Target, phage tail assembly protein from Oxynema: MLDREIEFTLPKGVIDASGRLHRHGTMRPITGEDEIYVTRDRRVREEPAYATFVILSRAIVELGTLDRITPQQLEELFLADFIYLQEQFNELNQELVRFSELGEW

Starting nanobody binder, numbered sequentially along its chain: QVQLAESGGGLVQPGGSLRLSCSASGGTSGILLIGWYRQAPGKQRELVASINWLYSSLTNYADSVKGRFTISRDNVEKRVYLEMNNLKPEDTAVYYCNAELVRSEYWGQGTQVTVSS

Predicted structure:
Amino acid sequence: MLDREIEFTLPKGVIDASGRLHRHGTMRPITGEDEIYVTRDRRVREEPAYATFVILSRAIVELGTLDRITPQQLEELFLADFIYLQEQFNELNQELVRFSELGEW
Amino acid sequence: QVQLAESGGGLVQPGGSLRLSCSASGGTSGILLIGWYRQAPGKQRELVASINWLYSSLTNYADSVKGRFTISRDNVEKRVYLEMNNLKPEDTAVYYCNAELVRSEYWGQGTQVTVSS
């Protein structure tokens, strides 16, 4: 888990209830357990597009002062922050995909 | 902002195969889900298959095509494919590419698939 964690900084950030701006977080690579979790989510079964919010909520370890980011909180992000998180997710998990695509050795 | 272009439709005999392609261009960042819908004359447009833009192993299929159709994507070419095998007359329809974003969606112009004996 600690291997491959990345730190990120949101372009806009989240403002908490006290008015404080939070831009910094950490993200981890997802696992097969995360994939299973996402596919079993009730809302994902009804709305496949929602899977993106669920998978990101599993990948984000920390975001500002939030103990755990929920899919609902990710829906509330500025679009720029959301796009940025998708890009971070792709870069982080791309190494795992690249190894898979390179080798049948 | 997202532009979608379909190709690969045509006339095929029952039991045959086709591969549809959808290229996505423009502001493709922020796409959540991309996939294929179809509409036969006199029917409502229905989902055929979809694939998560962020995580390609997350796919969904209509029951009527499961086991016969396969959706996939090419990360390099920014294309989504629908491999259609063992085609049946009831698969005859206009097939549309669709991209779903947080607050919007975009449609291609459609490509005709005709399965006739």
């Amino acid at each position: 888990m600690l291997d491959r964690e990345i730190e990120f900084t949101l372009p806009k950030g989240v403002i908490d209830a006290s008015g404080r701006l939070h831009r910094h977080g950490t993200m981890r690579p997802i696992t097969g357990e995360d994939e299973i979790y996402v596919t079993r989510d009730r809302r994902v079964r009804e709305e496949p597009a929602y899977a993106t919010f669920v998978i990101l909520s599993r990948a984000i370890v920390e975001l500002g002062t939030l103990d755990r980011i929920t899919p609902q909180q990710l829906e509330e992000l500025f679009l720029a922050d959301f796009i940025y998180l998708q890009e971070q997710f792709n870069e982080l998990n791309q190494e795992l995909v690249r190894f898979s695509e390179l080798g049948e050795w | 902002q997202v532009q979608l272009a379909e190709s690969g439709g045509g006339l095929v005999q029952p039991g045959g195969s086709l591969r549809l392609s959808c290229s996505a261009s423009g502001g493709t960042s922020g796409i959540l889900l991309i996939g294929w819908y179809r509409q036969a004359p006199g029917k409502q447009r229905e989902l055929v298959a979809s694939i998560n833009w962020l995580y390609s192993s997350l796919t969904n299929y209509a029951d009527s095509v499961k086991g016969r159709f396969t959706i996939s994507r090419d990360n390099v070419e920014k294309r989504v494919y629908l491999e259609m095998n063992n085609l049946k007359p009831e698969d005859t329809a206009v097939y549309y590419c669709n991209a779903e974003l947080v607050r919007s969606e975009y449609w291609g112009q459609g490509t005709q698939v005709t399965v006739s004996s």

All structures and outcomes here are computed predictions, untested by experiment.

## Variant 1

Problem: With the starting nanobody as the baseline, does the CDR2 replacement N52Q make it stick better?

Solution: No, predicted binding worsens. Binder N52 hydrogen-bonds to target T52, whereas the longer glutamine bonds to the backbone of target P48. Binder Y55 also loses its hydrogen bond to target E35, so the extra length probably unsettles the loop's fit. The baseline stays.

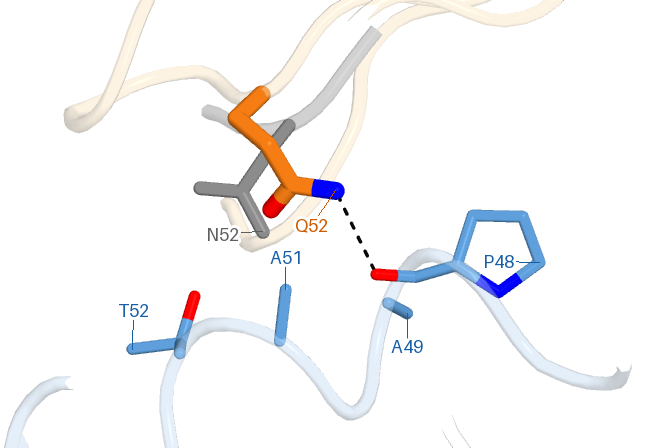
N52Q beside target P48 and T52, with the old side chain gray, the new one orange and target residues blue. These views use one predicted model apiece and draw its polar contacts as dashes; the text goes by what most predictions agree on, which may be fewer bonds.

## Variant 2

Problem: What's the verdict on G30S+N52E+S56P, across CDR1 and CDR2?

Solution: Unfavourable, with far weaker predicted binding. In the baseline, G30 grazes the target, S56 makes no lasting contact and N52 bonds to target T52. The variant cannot be placed reliably, so contacts cannot assign blame. It is discarded.

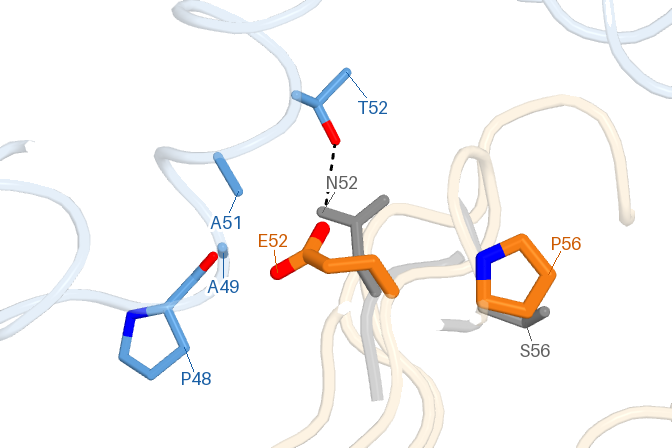
N52E and S56P near target P48, A49, A51 and T52.

## Variant 3

Problem: What's the predicted effect of I31H+E100K on binding?

Solution: Positive. In CDR1, H31 keeps the backbone hydrogen bond to target Q86, and also bonds to and rests against target W105. In CDR3, K100 only brushes target A49, which E100 lies against. The binder repositions, bringing its L4, C22 and A24 onto target W105. Histidine's polar ring may suit that tryptophan, but neither replacement is tested alone. Both enter the baseline.

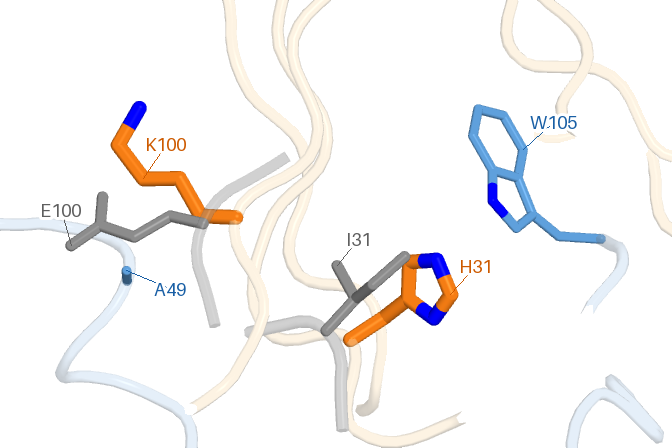
I31H and E100K with target A49 and W105.

## Variant 4

Problem: Does N52H+W53Y+Y55L, all in CDR2, improve the binder's grip?

Solution: Yes, modelled binding improves. Binder H52 keeps the hydrogen bond to target T52, adds another to its backbone, and presses against target A51 and T52. Binder position 53 moves from target V97, F99 and W105 to Q86. Leucine at 55 retains target E35 and I55, trading I30, F89 and E95 for V38.

Histidine plausibly helps by combining hydrogen bonding with a broader packing surface, though the credit cannot be divided. All three join the baseline.

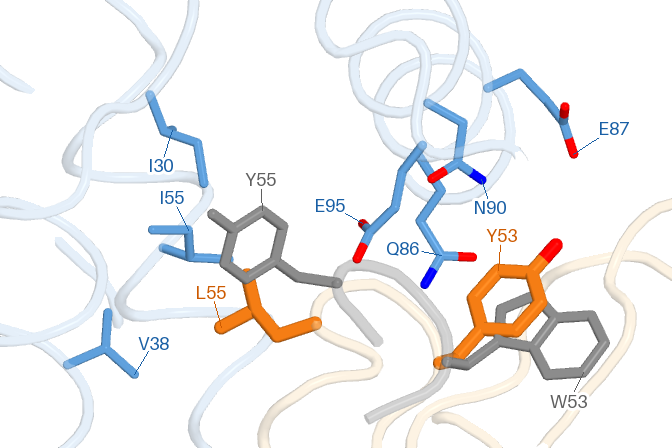
Y55L and W53Y among target I30, V38, I55, Q86 and E95.

## Variant 5

Problem: How does L32Q+R103V fare?

Solution: Unfavourably, with much weaker computed binding. In CDR1, L32 lies against target A49, T52 and F82, while glutamine keeps only T52, adding a hydrogen bond. In CDR3, R103 has no stable partner, while valine reaches target L79. The binder shifts, and its L54 leaves target Q86. Lost hydrophobic contact may matter, but either replacement could be responsible. Neither is kept.

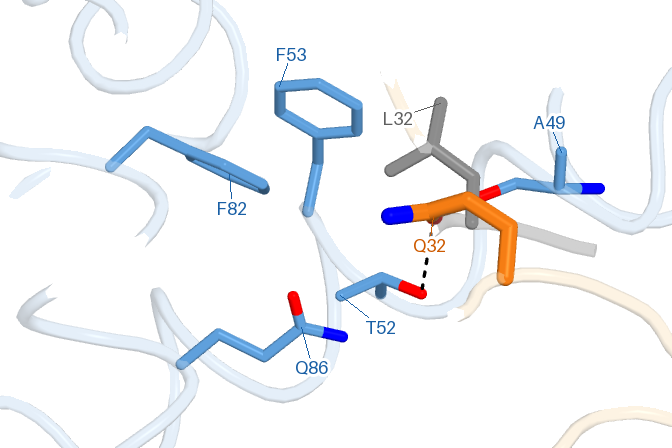
L32Q with target A49, T52 and F82.

## Variant 6

Problem: What's the effect of L101T+V102P in CDR3?

Solution: Strongly negative for predicted binding. Neither leucine nor threonine at 101 steadily touches the target, and proline at 102 meets target L79 and F82 just as valine does. The binder moves, but its contacts do not explain the loss. The baseline holds.

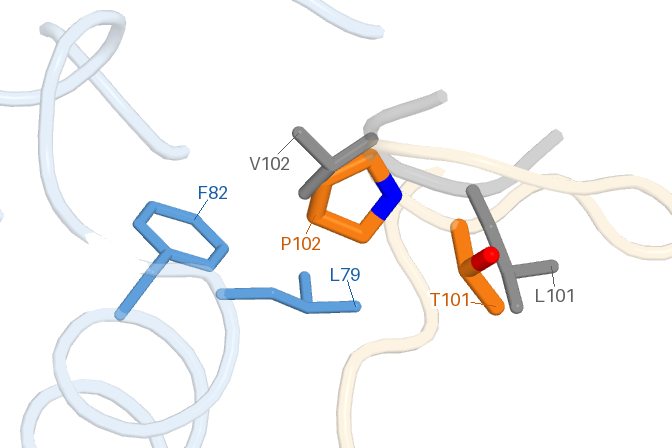
V102P and L101T near target L79 and F82.

## Variant 7

Problem: Does R103V alone make the binder stick better?

Solution: No, expected binding is far worse. Valine again gains the contact with target L79 that arginine lacks, but the binder shifts. Although its Y53 gains a hydrogen bond to target Q86, its H52 loses the packing and backbone bond with target T52, and its L54 leaves target L56.

The new hydrophobic contact seems to come at CDR2's expense. R103 stays, and since R103V alone is so costly, the effect of L32Q remains unknown.

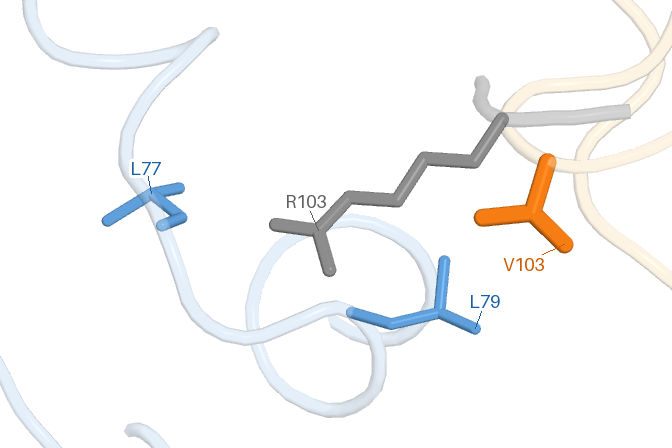
R103V beside target L77 and L79.

## Variant 8

Problem: What's the verdict on S29F+L55V?

Solution: Unfavourable, with weaker modelled binding. CDR1 position 29 only skims the target with either side chain. At 55, valine keeps target E35 and I55 but loses V38 as the binder resettles. Valine may be too short, although phenylalanine could share the blame. Both are dropped.

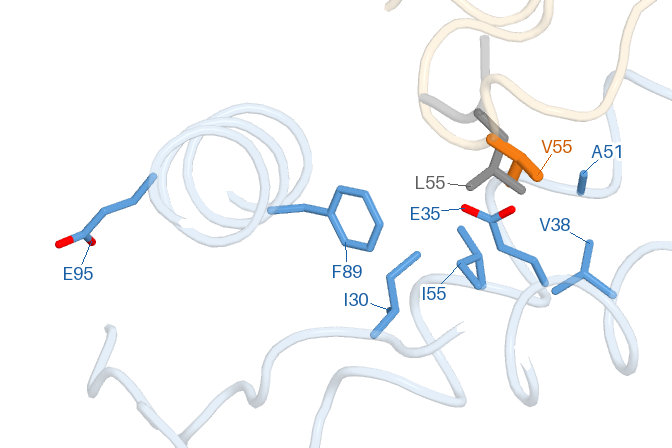
L55V with target E35, V38 and I55.

## Variant 9

Problem: What's the predicted effect of V102P alone?

Solution: Neutral. Valine touches target L79 and F82, while proline, in a shifted pose, keeps F82. This tolerance implicates L101T, alone or with proline, in variant 6, perhaps because binder L101 supports the loop's shape. The baseline keeps V102.

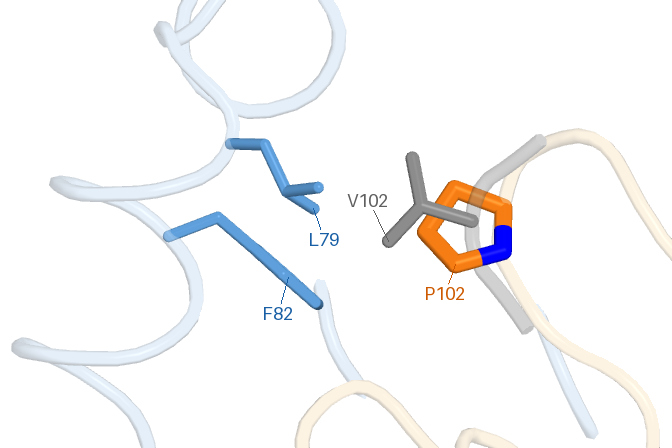
V102P beside target L79 and F82.

## Variant 10

Problem: Does T28S+S57N+L58V tighten binding?

Solution: No, predicted binding falls sharply. CDR1 position 28 grazes target I83 either way. In CDR2, V58 sits more firmly on target P48 than leucine does, but N57 exchanges serine's hydrogen bond to target E35 for glancing contacts. Losing that bond without compensation may hurt, though no replacement is isolated. None is carried forward.

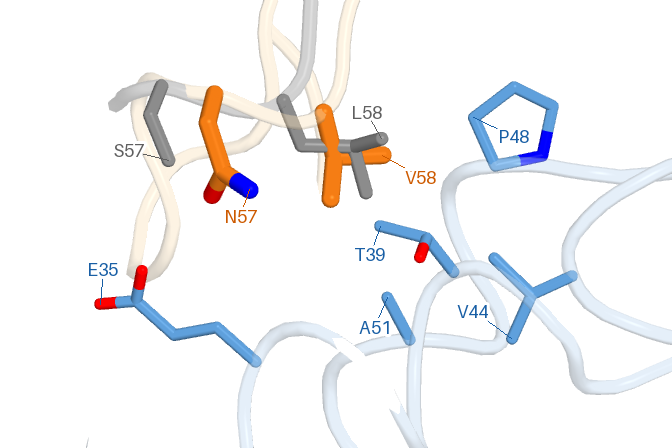
L58V and S57N with target E35, T39 and P48.

## Variant 11

Problem: What's the verdict on S29E+L54Y?

Solution: Unfavourable, with far weaker expected binding. In CDR2, L54 nestles among target T52, L56, Q86 and F89, while binder S29 lies near target E87. Tyrosine might crowd the first site and glutamate might be repelled at the second, but the variant has no dependable pose to confirm either idea. The baseline stands.

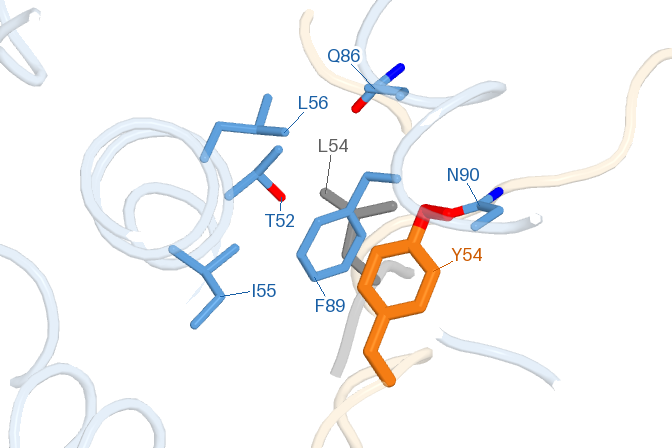
L54Y among target T52, L56, Q86 and F89.

## Variant 12

Problem: What's the effect of L33F+L54M?

Solution: Negative for computed binding. CDR1 position 33 still meets target P48 and A49, and M54 keeps leucine's partners. The binder shifts, so that its L32 loses target F82 while its Y53 and K78 gain a hydrogen bond and a salt bridge, respectively, with target E87. Hydrophobic fit may matter more than these polar gains. Both leucines stay.

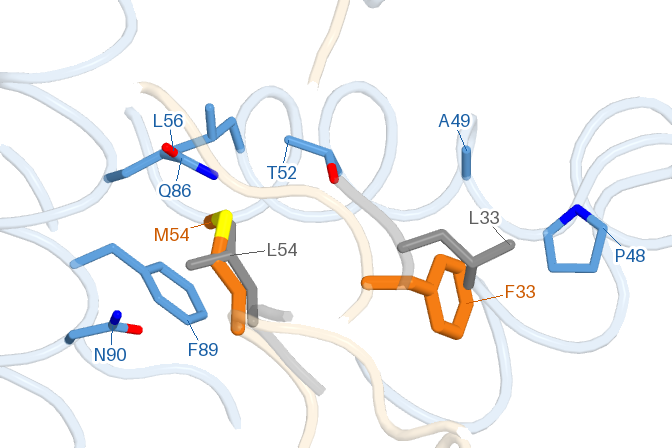
L54M and L33F with target P48, A49, L56 and F89.

## Variant 13

Problem: Does L55K help the binder hold on?

Solution: No, modelled binding is much worse. Lysine keeps target E35 and I55, adds I30 and forms a salt bridge with E35, but loses V38. The bridge probably cannot repay the cost of stripping water from a charge among hydrophobic neighbours. The baseline keeps L55.

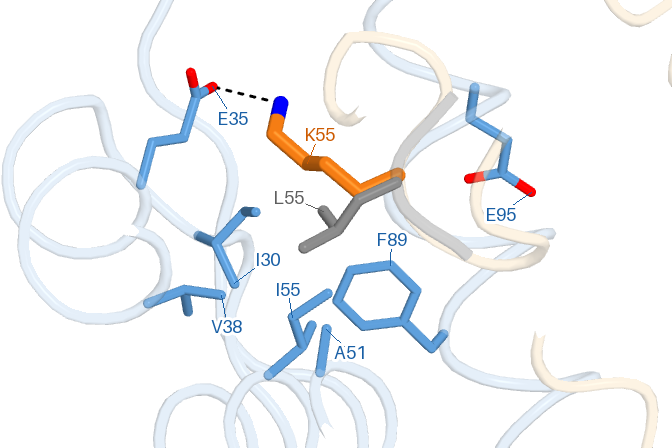
L55K with target I30, E35, V38 and I55.

## Variant 14

Problem: How does S57A+K100S fare?

Solution: Unfavourably, with a large drop in predicted binding. Alanine lacks the hydroxyl that bonds to target E35, serine at 100 gives up lysine's faint touch on target E47, and the binder moves. A looser hold on target E35 is again a possible cause, but K100S may contribute. Neither is adopted.

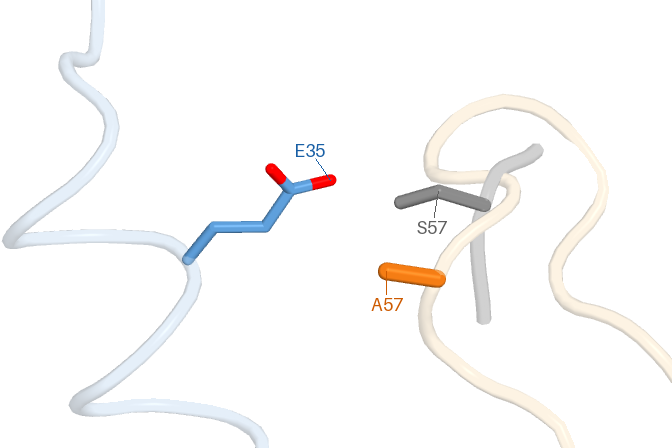
S57A beside target E35.

## Variant 15

Problem: What's the effect of H31L+L32Y in CDR1?

Solution: Strongly negative for expected binding. In the baseline, H31 bonds through its backbone to target Q86, and L32 fits against target A49, T52 and F82. Tyrosine may be too bulky there, but without a trustworthy placement of the variant, the cause stays open. The baseline is unchanged.

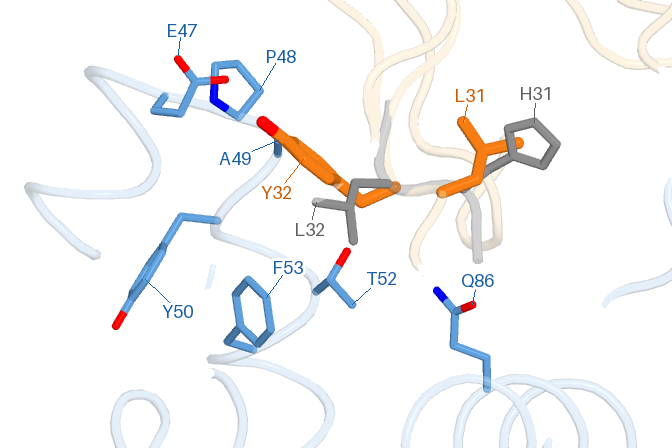
L32Y and H31L laid onto the baseline's pose, near target A49, T52, F53 and Q86.

## Variant 16

Problem: Does S57W make the binder stick better?

Solution: Yes, predicted binding improves. Tryptophan gives up serine's hydrogen bond to target E35 and instead lies against E35 and T39, while binder L55 gains target F89. The broad ring apparently more than repays the lost bond, offering packing that asparagine and alanine do not. S57W enters the baseline.

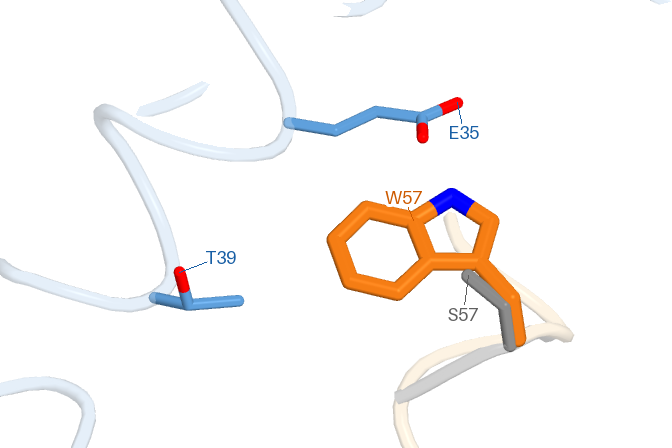
S57W with target E35 and T39.

## What this target wants

The best design carries I31H+N52H+W53Y+Y55L+S57W+E100K. It has a confidently modelled interface and is predicted to bind far better than the start.

Its sequence: QVQLAESGGGLVQPGGSLRLSCSASGGTSGHLLIGWYRQAPGKQRELVASIHYLLSWLTNYADSVKGRFTISRDNVEKRVYLEMNNLKPEDTAVYYCNAKLVRSEYWGQGTQVTVSS

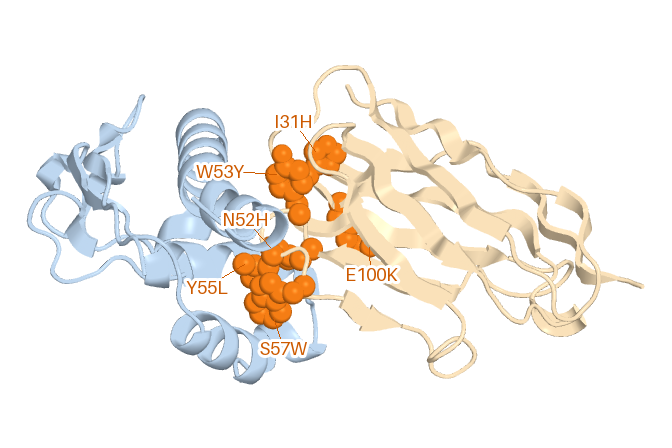
The final complex, with the target pale blue, the binder pale orange and side chains that differ from the start as orange spheres.

The predictions favour a binder whose CDR2 fits closely against the target's helices. Position 52 suits a side chain that hydrogen-bonds to target T52, as histidine does while also packing there. Leucines at 54 and 55 cover target I55, L56 and F89, and binder Y53 rests on target Q86. A large aromatic at 57, against target E35 and T39, is the only gain traced to a single replacement.

In CDR1, the favoured design keeps the backbone bond from 31 to target Q86, with leucines at 32 and 33 over target P48, A49, T52 and F82. In CDR3, a small nonpolar residue at 102 meets target F82, while L101 and R103 appear worth keeping despite having no steady contact.

The predictions argue against glutamine at binder position 52, lysine at 55 and valine at 103. Less certainly, because these come in combinations, they disfavour replacing the leucines at 32, 33 and 54, shortening 55, or leaving 57 with little hold on target E35. A new salt bridge or hydrophobic contact is not expected to help if it disturbs the surrounding fit.